Mutating a nanobody against a bacterial carrier domain

The target was a carrier domain-containing protein from Alphaproteobacteria, possibly just one domain of it: MKNEILSLIADFLEVKPEELQDYKTLEDLDIDSLDFVEIMFEIEEKYDAPVLSHMQRCRDQLHTLGDVLSMTEELILQHRGAGPAPSHG

The starting binder was this nanobody: QVQLQESGGGLVQAGGSLRLSCAASGSISSIYAMGWYRQAPGKQRELVAHSLEDGSTVYADSVKGRFTISRDNAKNTVYLQMNSLKPEDTAVYYCNALARAAGGPIGRYWGQGTQVTVSS

The two are predicted to dock like this:
């Protein structure tokens, strides 16, 4: 999942995934506040999971690409596990 | 499609004020954010301010306390009140919206830009 999210961010930034290391800051990557919102919306659409509100609330805690990837993955997995699971039709 | 139309740019003396307006029109399903970028000659375009759907706002450090963004959701219009203008604020100002056109994916839409020139 993290590799898919990384590829989405790389496509947004128009760079190769190899240029995106977890230790790079959002400032290092020239991701401004509106870029961040747009990336979060693209992730919500890809994974059908509501991540934007939480990511915005914890924005001050998200310094690096690694922080973003880890939190986004956690939110997607929590959404899938927290809702009523479609067990049997 | 979504179309953005800026107005309010012009020439002003340092210390003066301008108010920019930007109206969104077209086949719009949702507008998630509206805001302003600017680009001075020889510089990269930079975010000045934006307002999200929930009313939250973000400003560049260089304009905090001097510029105020606001929205009129009934008119799909965003405003930028620019006070205490400095020559360094001279740039082309671009309206930007993060929106979904009816029947389409989320996208980023740009206006044509309006020149703001601040003379000393």
């Amino acid at each position: 999942m993290k590799n898919e999210i990384l590829s989405l961010i790389a496509d947004f930034l128009e760079v190769k995934p190899e240029e995106l290391q977890d230790y790079k800051t959002l400032e290092d990557l020239d991701i401004d506040s509106l870029d961040f919102v747009e990336i979060m919306f693209e992730i919500e659409e890809k994974y059908d999971a509501p991540v934007l509100s939480h990511m915005q609330r914890c924005r001050d805690q998200l310094h690096t690409l690694g922080d973003v990837l880890s939190m986004t993955e956690e939110l997607i997995l929590q959404h899938r596990g927290a809702g009523p699971a479609p067990s049997h039709g | 499609q979504v179309q953005l139309q800026e107005s309010g740019g012009g020439l002003v003396q340092a210390g003066g004020s301008l108010r920019l307006s930007c109206a969104a029109s077209g086949s719009i399903s949702s507008i998630y954010a509206m805001g302003w970028y600017r680009q001075a000659p020889g510089k990269q375009r930079e975010l000045v301010a934006h307002s999200l759907e929930d009313g939250s706002t973000v400003y560049a450090d260089s304009v905090k306390g001097r510029f105020t963004i606001s929205r009129d959701n009934a008119k799909n219009t965003v405003y930028l009140q620019m006070n205490s203008l400095k020559p360094e604020d001279t740039a082309v100002y671009y309206c930007n919206a993060l929106a979904r056109a009816a029947g389409g994916p989320i996208g980023r839409y740009w206006g044509q830009g309006t020149q703001v020139t601040v003379s000393s």

The site was largely helical, with the target's hydrophobic Leu34, Val37 and Phe41 set among Ser33 and the acidic Asp32, Asp35, Glu38 and Glu45. The nanobody met it with all three CDR loops and with framework residues Tyr37 and Leu47. Numbering is sequential along each chain and follows no antibody scheme. No experiments stand behind these structures or binding outcomes; all are predictions. Each mutant was made from the working design, meaning the best one up to that point.

The first mutant put phenylalanine in place of Leu52, a CDR2 residue that rested against the target's Val37. With this mutation, the binder was predicted to bind far worse. It had no reliable placement on the target, so no new contacts could be assigned. Possibly the rigid ring was too bulky for the space the leucine had filled.

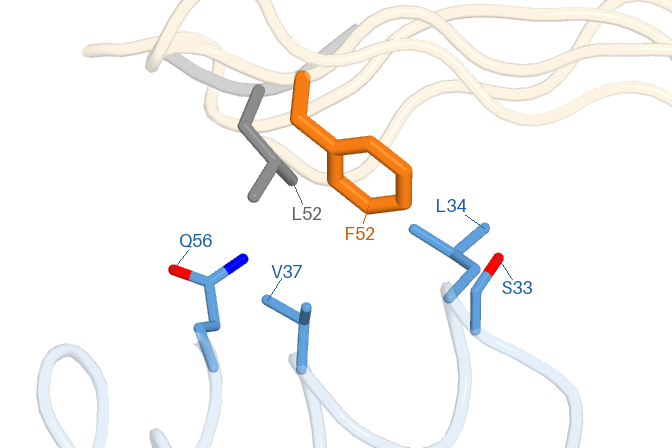
Phenylalanine in place of Leu52, with the old side chain gray, the new one orange, and the target's Ser33, Leu34, Val37 and Gln56 blue. Dashes in these pictures mark polar contacts in a single prediction; the text counts only contacts that most of the models share.

Next came phenylalanine in place of Arg108 in CDR3. The arginine formed salt bridges with the target's Asp35 and Glu38, hydrogen-bonded to the backbone of its Leu34, and lay against Leu34 and Glu38. This mutant was predicted to underperform the working design by a wide margin. Its binding geometry was uncertain, but a phenyl ring has neither a charge nor a hydrogen-bond donor to offer that acidic patch, which probably explained the loss.

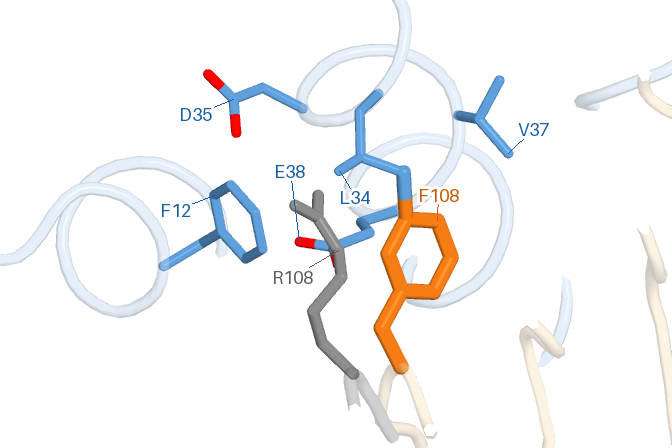
Phenylalanine in place of Arg108, beside the target's Phe12, Leu34, Asp35, Val37 and Glu38.

Leucine in place of Arg108 exchanged the same salt-bridging residue for a smaller, aliphatic one. For this mutant, binding was expected to be far weaker than the working design's. No convincing complex emerged. Leucine could in principle have packed against the target's Leu34, but hydrophobic character alone was apparently no substitute for the polar contacts.

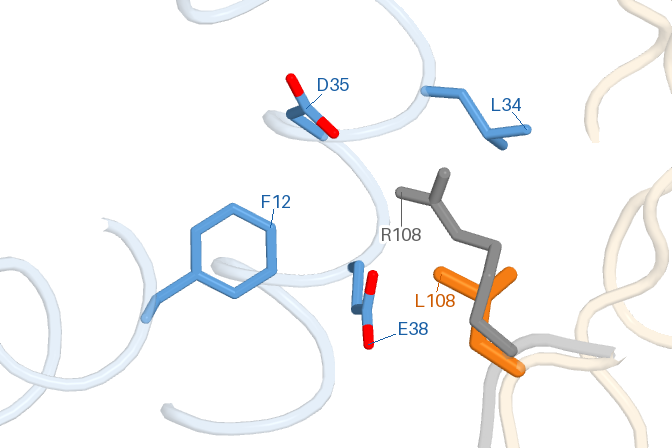
Leucine in place of Arg108, laid onto the earlier pose, with the target's Phe12, Leu34, Asp35 and Glu38.

Elsewhere in CDR3, leucine went in place of Arg100, which formed a salt bridge with the target's Glu45. The mutation was predicted to make a much looser binder, and its position on the target became uncertain. The simplest reading was that the charge pair helped hold the loop against the helix, where leucine could offer a carboxylate very little.

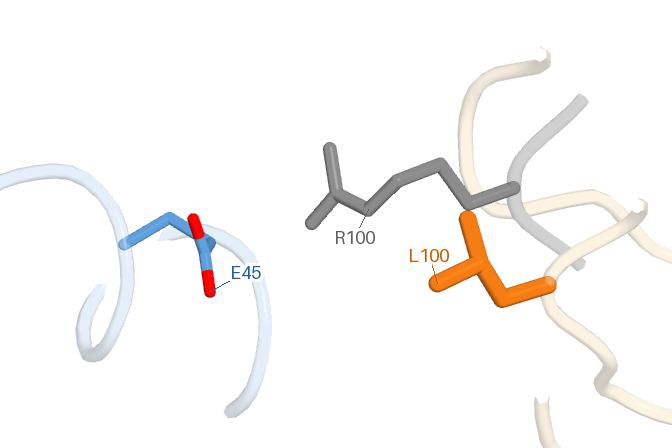
Leucine in place of Arg100, near the target's Glu45.

Valine in place of Arg108 put a short, branched side chain where the binder had reached the target's Asp35 and Glu38. This one was dropped, with far poorer predicted binding. There was no dependable model of its contacts, though valine presumably lacked both the reach and the charge to engage those acids.

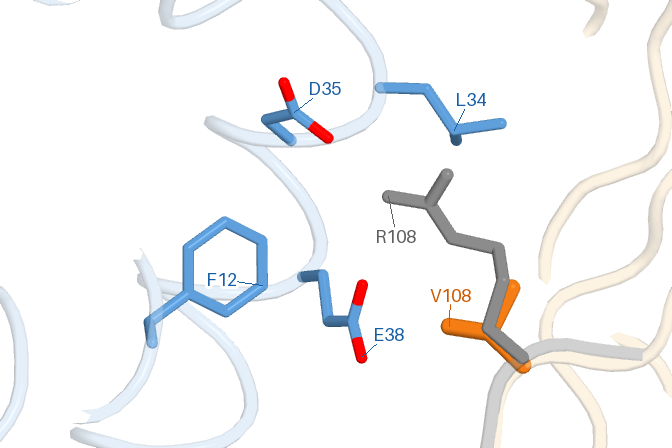
Valine in place of Arg108, overlaid on the earlier pose, with the target's Phe12, Leu34, Asp35 and Glu38.

Asparagine in place of Arg100 swapped the partner of the target's Glu45 for a neutral amide. The prediction was that, if tested, it would come out far behind the working design. How it would sit on the target remained unresolved. Taken with the leucine result, this suggested that polarity was not enough here, and that arginine's charge, length or both mattered.

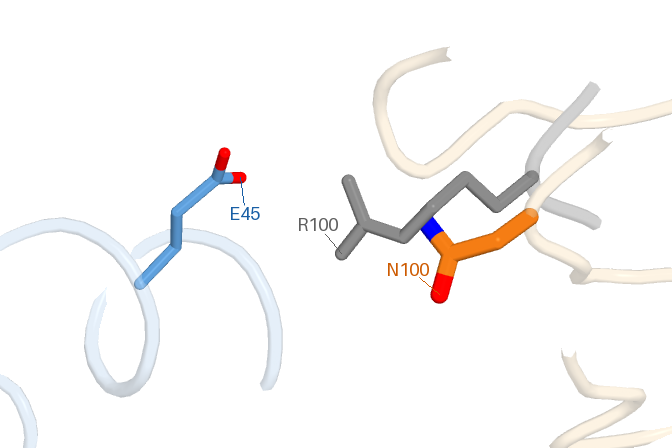
Asparagine in place of Arg100, near the target's Glu45.

Lysine in place of Arg108 changed the kind of positive group facing the target's Asp35, Glu38 and Leu34 backbone. With lysine there, the binder plausibly bound far worse, going by the prediction, and it could not be placed with confidence. Charge alone therefore seemed insufficient. Arginine's flat guanidinium can donate hydrogen bonds to several partners at once, in a geometry that lysine's amine may not have reproduced.

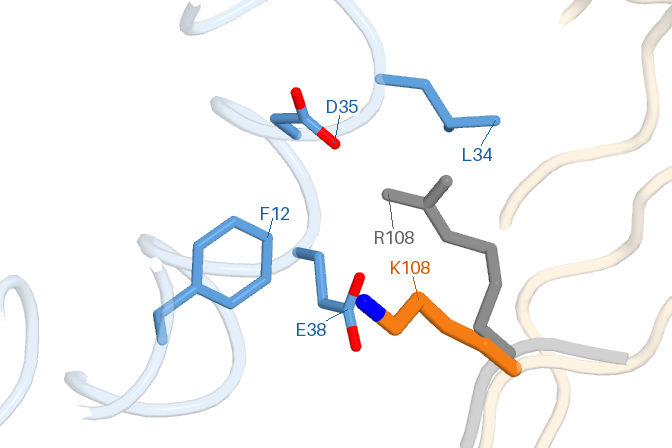
Lysine in place of Arg108, set onto the earlier pose, with the target's Phe12, Leu34, Asp35 and Glu38.

In CDR1, phenylalanine went in place of Ala33, which only grazed the target's Leu34. The mutant fell far short of the working design in computed binding and gave no trustworthy arrangement of the two proteins. A light contact need not mean spare room, and the ring may have crowded either the target or the binder's own loops.

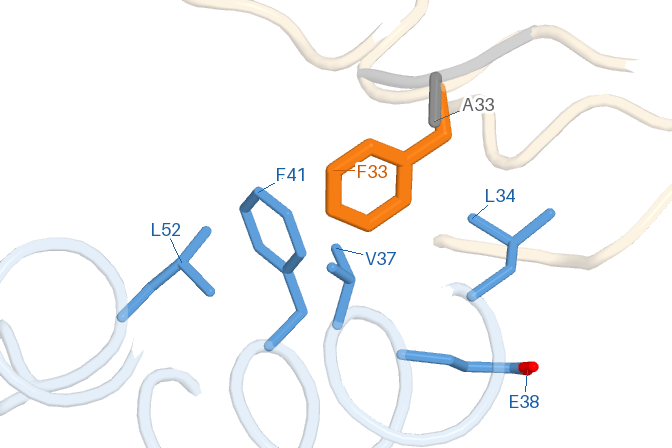
Phenylalanine in place of Ala33, laid onto the earlier pose, with target residues Leu34, Val37, Glu38, Phe41 and Leu52.

One residue along, tryptophan in place of Tyr32 enlarged the CDR1 aromatic that leaned on the target's Phe41. Binding was expected to be much weaker than the working design's. The model of the complex was too uncertain to show new contacts, but the broader indole may have been hard to accommodate beside Phe41.

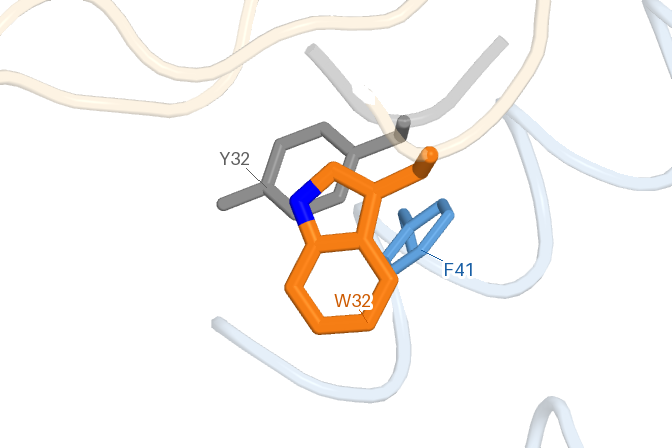
Tryptophan in place of Tyr32, beside the target's Phe41.

Arginine in place of Leu98 introduced a charge at a CDR3 position nestled against the target's Val37, Glu38 and Phe41. By the prediction, this likely made a looser binder, and no clear binding mode appeared. Although Glu38 was a potential partner, the surroundings were largely hydrophobic, and burying a long, charged side chain there probably cost more than it returned.

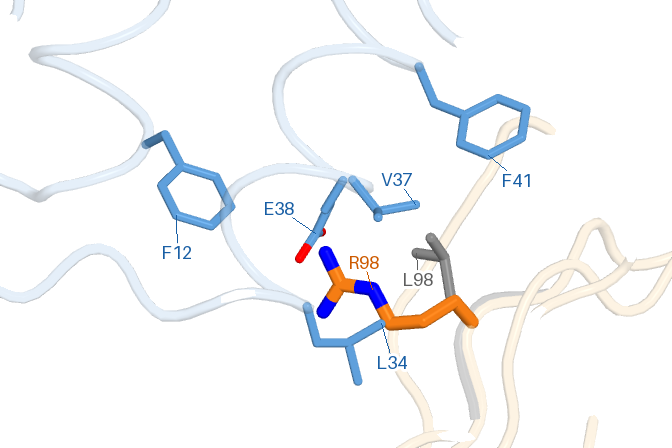
Arginine in place of Leu98, overlaid on the earlier pose, with the target's Phe12, Leu34, Val37, Glu38 and Phe41.

Lysine in place of Ile106 altered another CDR3 residue in contact with the target's Phe41. The mutant was set aside, since it was predicted to bind worse. Its contacts could not be read reliably. Isoleucine's branched hydrocarbon presumably suited the aromatic ring better, and the target's overall acidity did not seem to make positive charge welcome everywhere.

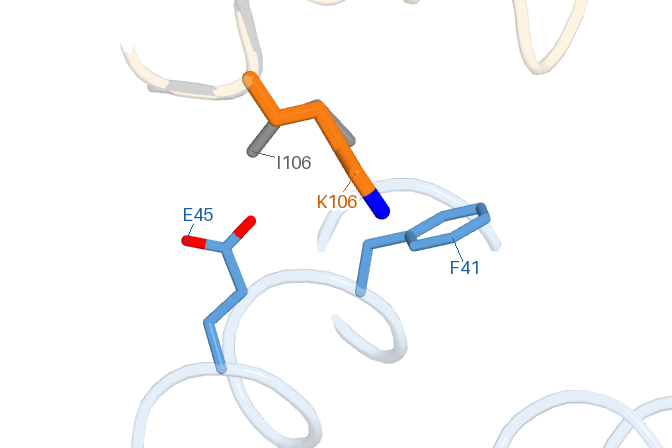
Lysine in place of Ile106, set onto the earlier pose, with the target's Phe41 and Glu45.

Glutamine in place of Arg108 offered uncharged hydrogen-bonding groups where the binder had paired with the target's Asp35 and Glu38. In a test, it would be expected to finish far behind the working design. The complex was again poorly defined. With aromatic, aliphatic, amine and amide replacements all faring badly, the position appeared to need arginine's particular combination of charge, reach and shape.

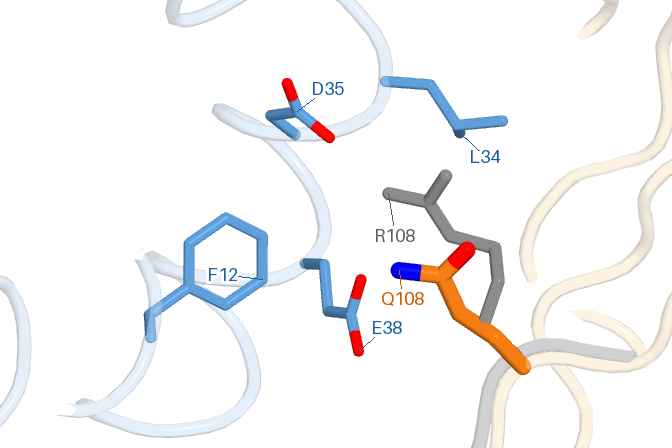
Glutamine in place of Arg108, laid onto the earlier pose, with the target's Phe12, Leu34, Asp35 and Glu38.

Glycine in place of Ile106 removed a side chain that had covered part of the target's Phe41. With this mutation, the modelled binding was worse, and the binder found no well-supported position. Lost hydrophobic contact was a likely cause, perhaps compounded by a more flexible CDR3.

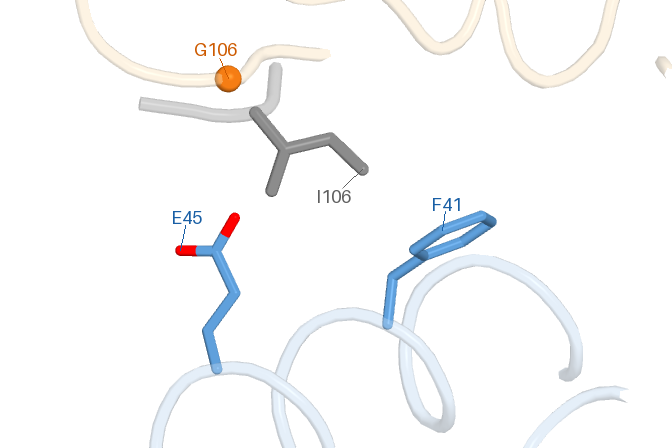
Glycine in place of Ile106, overlaid on the earlier pose, with the target's Phe41 and Glu45.

Methionine in place of Tyr32 exchanged the ring lying against the target's Phe41 for a slender thioether chain. This mutant outperformed the working design in predicted binding and took its place, so Met32 was carried forward. The methionine kept the contact with Phe41, and the binder's framework Leu47 gained one with the target's Leu34. Methionine packs well on aromatic rings, and its flexibility may have let the binder settle more comfortably than either tyrosine or the larger tryptophan allowed.

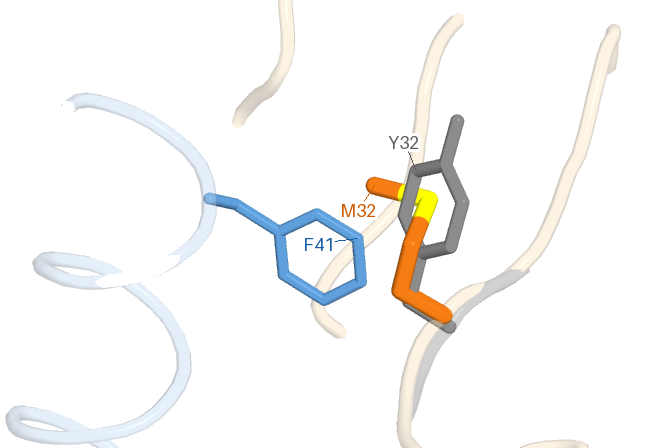
Methionine in place of Tyr32, beside the target's Phe41.

On that background, glycine in place of Ala33 trimmed the methyl group from a binder residue that just brushed the target's Leu34. Expected binding was far weaker than the working design's. The glycine made no consistent contact with the target, and the binder adopted a different pose. Since phenylalanine had also done badly, alanine may have been the size that fitted, while restraining the CDR1 backbone more than glycine could.

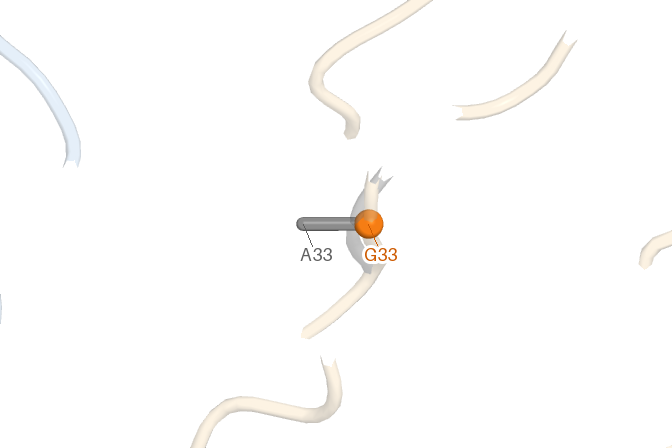
Glycine in place of Ala33, with the old binder laid onto the new pose and no target residue near enough to draw.

Proline in place of Ile106 changed a residue that, in the working design, now touched both Phe41 and Glu45 of the target. The mutation was predicted to loosen binding. Proline touched the same target residues, so the contacts did not explain the result. Its ring may have strained the loop or, like lysine and glycine, provided a poorer packing surface than isoleucine.

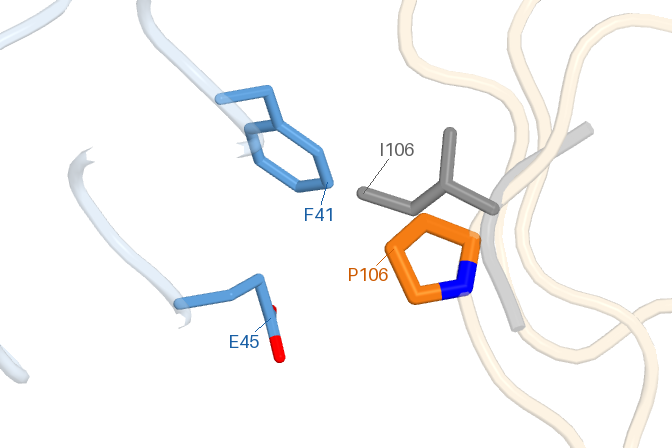
Proline in place of Ile106, beside the target's Phe41 and Glu45.

Threonine went in place of Asn96, at the base of CDR3, where the asparagine made only glancing contact with the target's Leu34. This mutant was a keeper, predicted to bind better, and it became the working design. Threonine itself touched Leu34 just as lightly, but the packing around it shifted. The binder's Leu98 gained contact with the target's Leu34 and lost it with Phe41, while framework Tyr37 and Leu47 both gave up contact with Leu34. The benefit was therefore probably indirect, perhaps because a beta-branched residue supported the strand leading into CDR3.

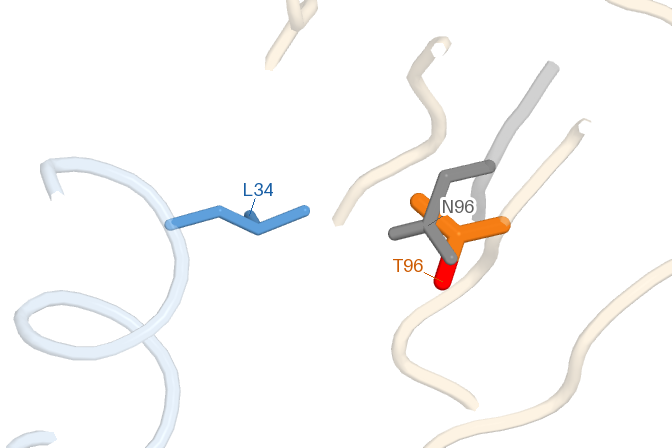
Threonine in place of Asn96, near the target's Leu34.

The best design overall thus carried methionine in place of Tyr32 and threonine in place of Asn96. It was predicted to bind far better than the starting nanobody, although confidence in its modelled interface was only moderate. Its sequence was: QVQLQESGGGLVQAGGSLRLSCAASGSISSIMAMGWYRQAPGKQRELVAHSLEDGSTVYADSVKGRFTISRDNAKNTVYLQMNSLKPEDTAVYYCTALARAAGGPIGRYWGQGTQVTVSS

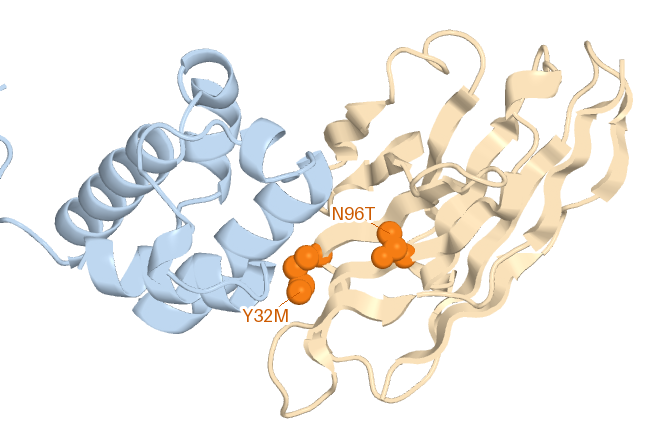
The whole final complex, with the target pale blue, the binder pale orange, and the changed side chains Met32 and Thr96 as orange spheres.

Taken together, the predictions favored a binder that met the target's acids with arginines and covered the hydrophobic surface between them with medium-sized, nonpolar side chains. Binder Arg108 paired with the target's Asp35 and Glu38, and binder Arg100 with its Glu45; neither tolerated any replacement tried. For packing, the binder's Leu98 lay on the target's Leu34, Val37 and Glu38, its Leu52 on Val37, and its Met32 and Ile106 on Phe41. Alanine was preferred at binder position 33 and threonine at 96, though both scarcely reached the target. The hydrogen bonds from binder Tyr37 to target Asp32 and from binder His50 to target Ser33 persisted, with binder Leu47 packed alongside, but those positions were never varied.

The predictions argued against larger aromatics at binder positions 32, 33 and 52, positive charge at 98 or 106, glycine at 33 or 106, and proline at 106. They strongly disfavored giving up either arginine, even for lysine at 108. The predicted gains came from modest changes in side-chain shape that left the salt bridges in place.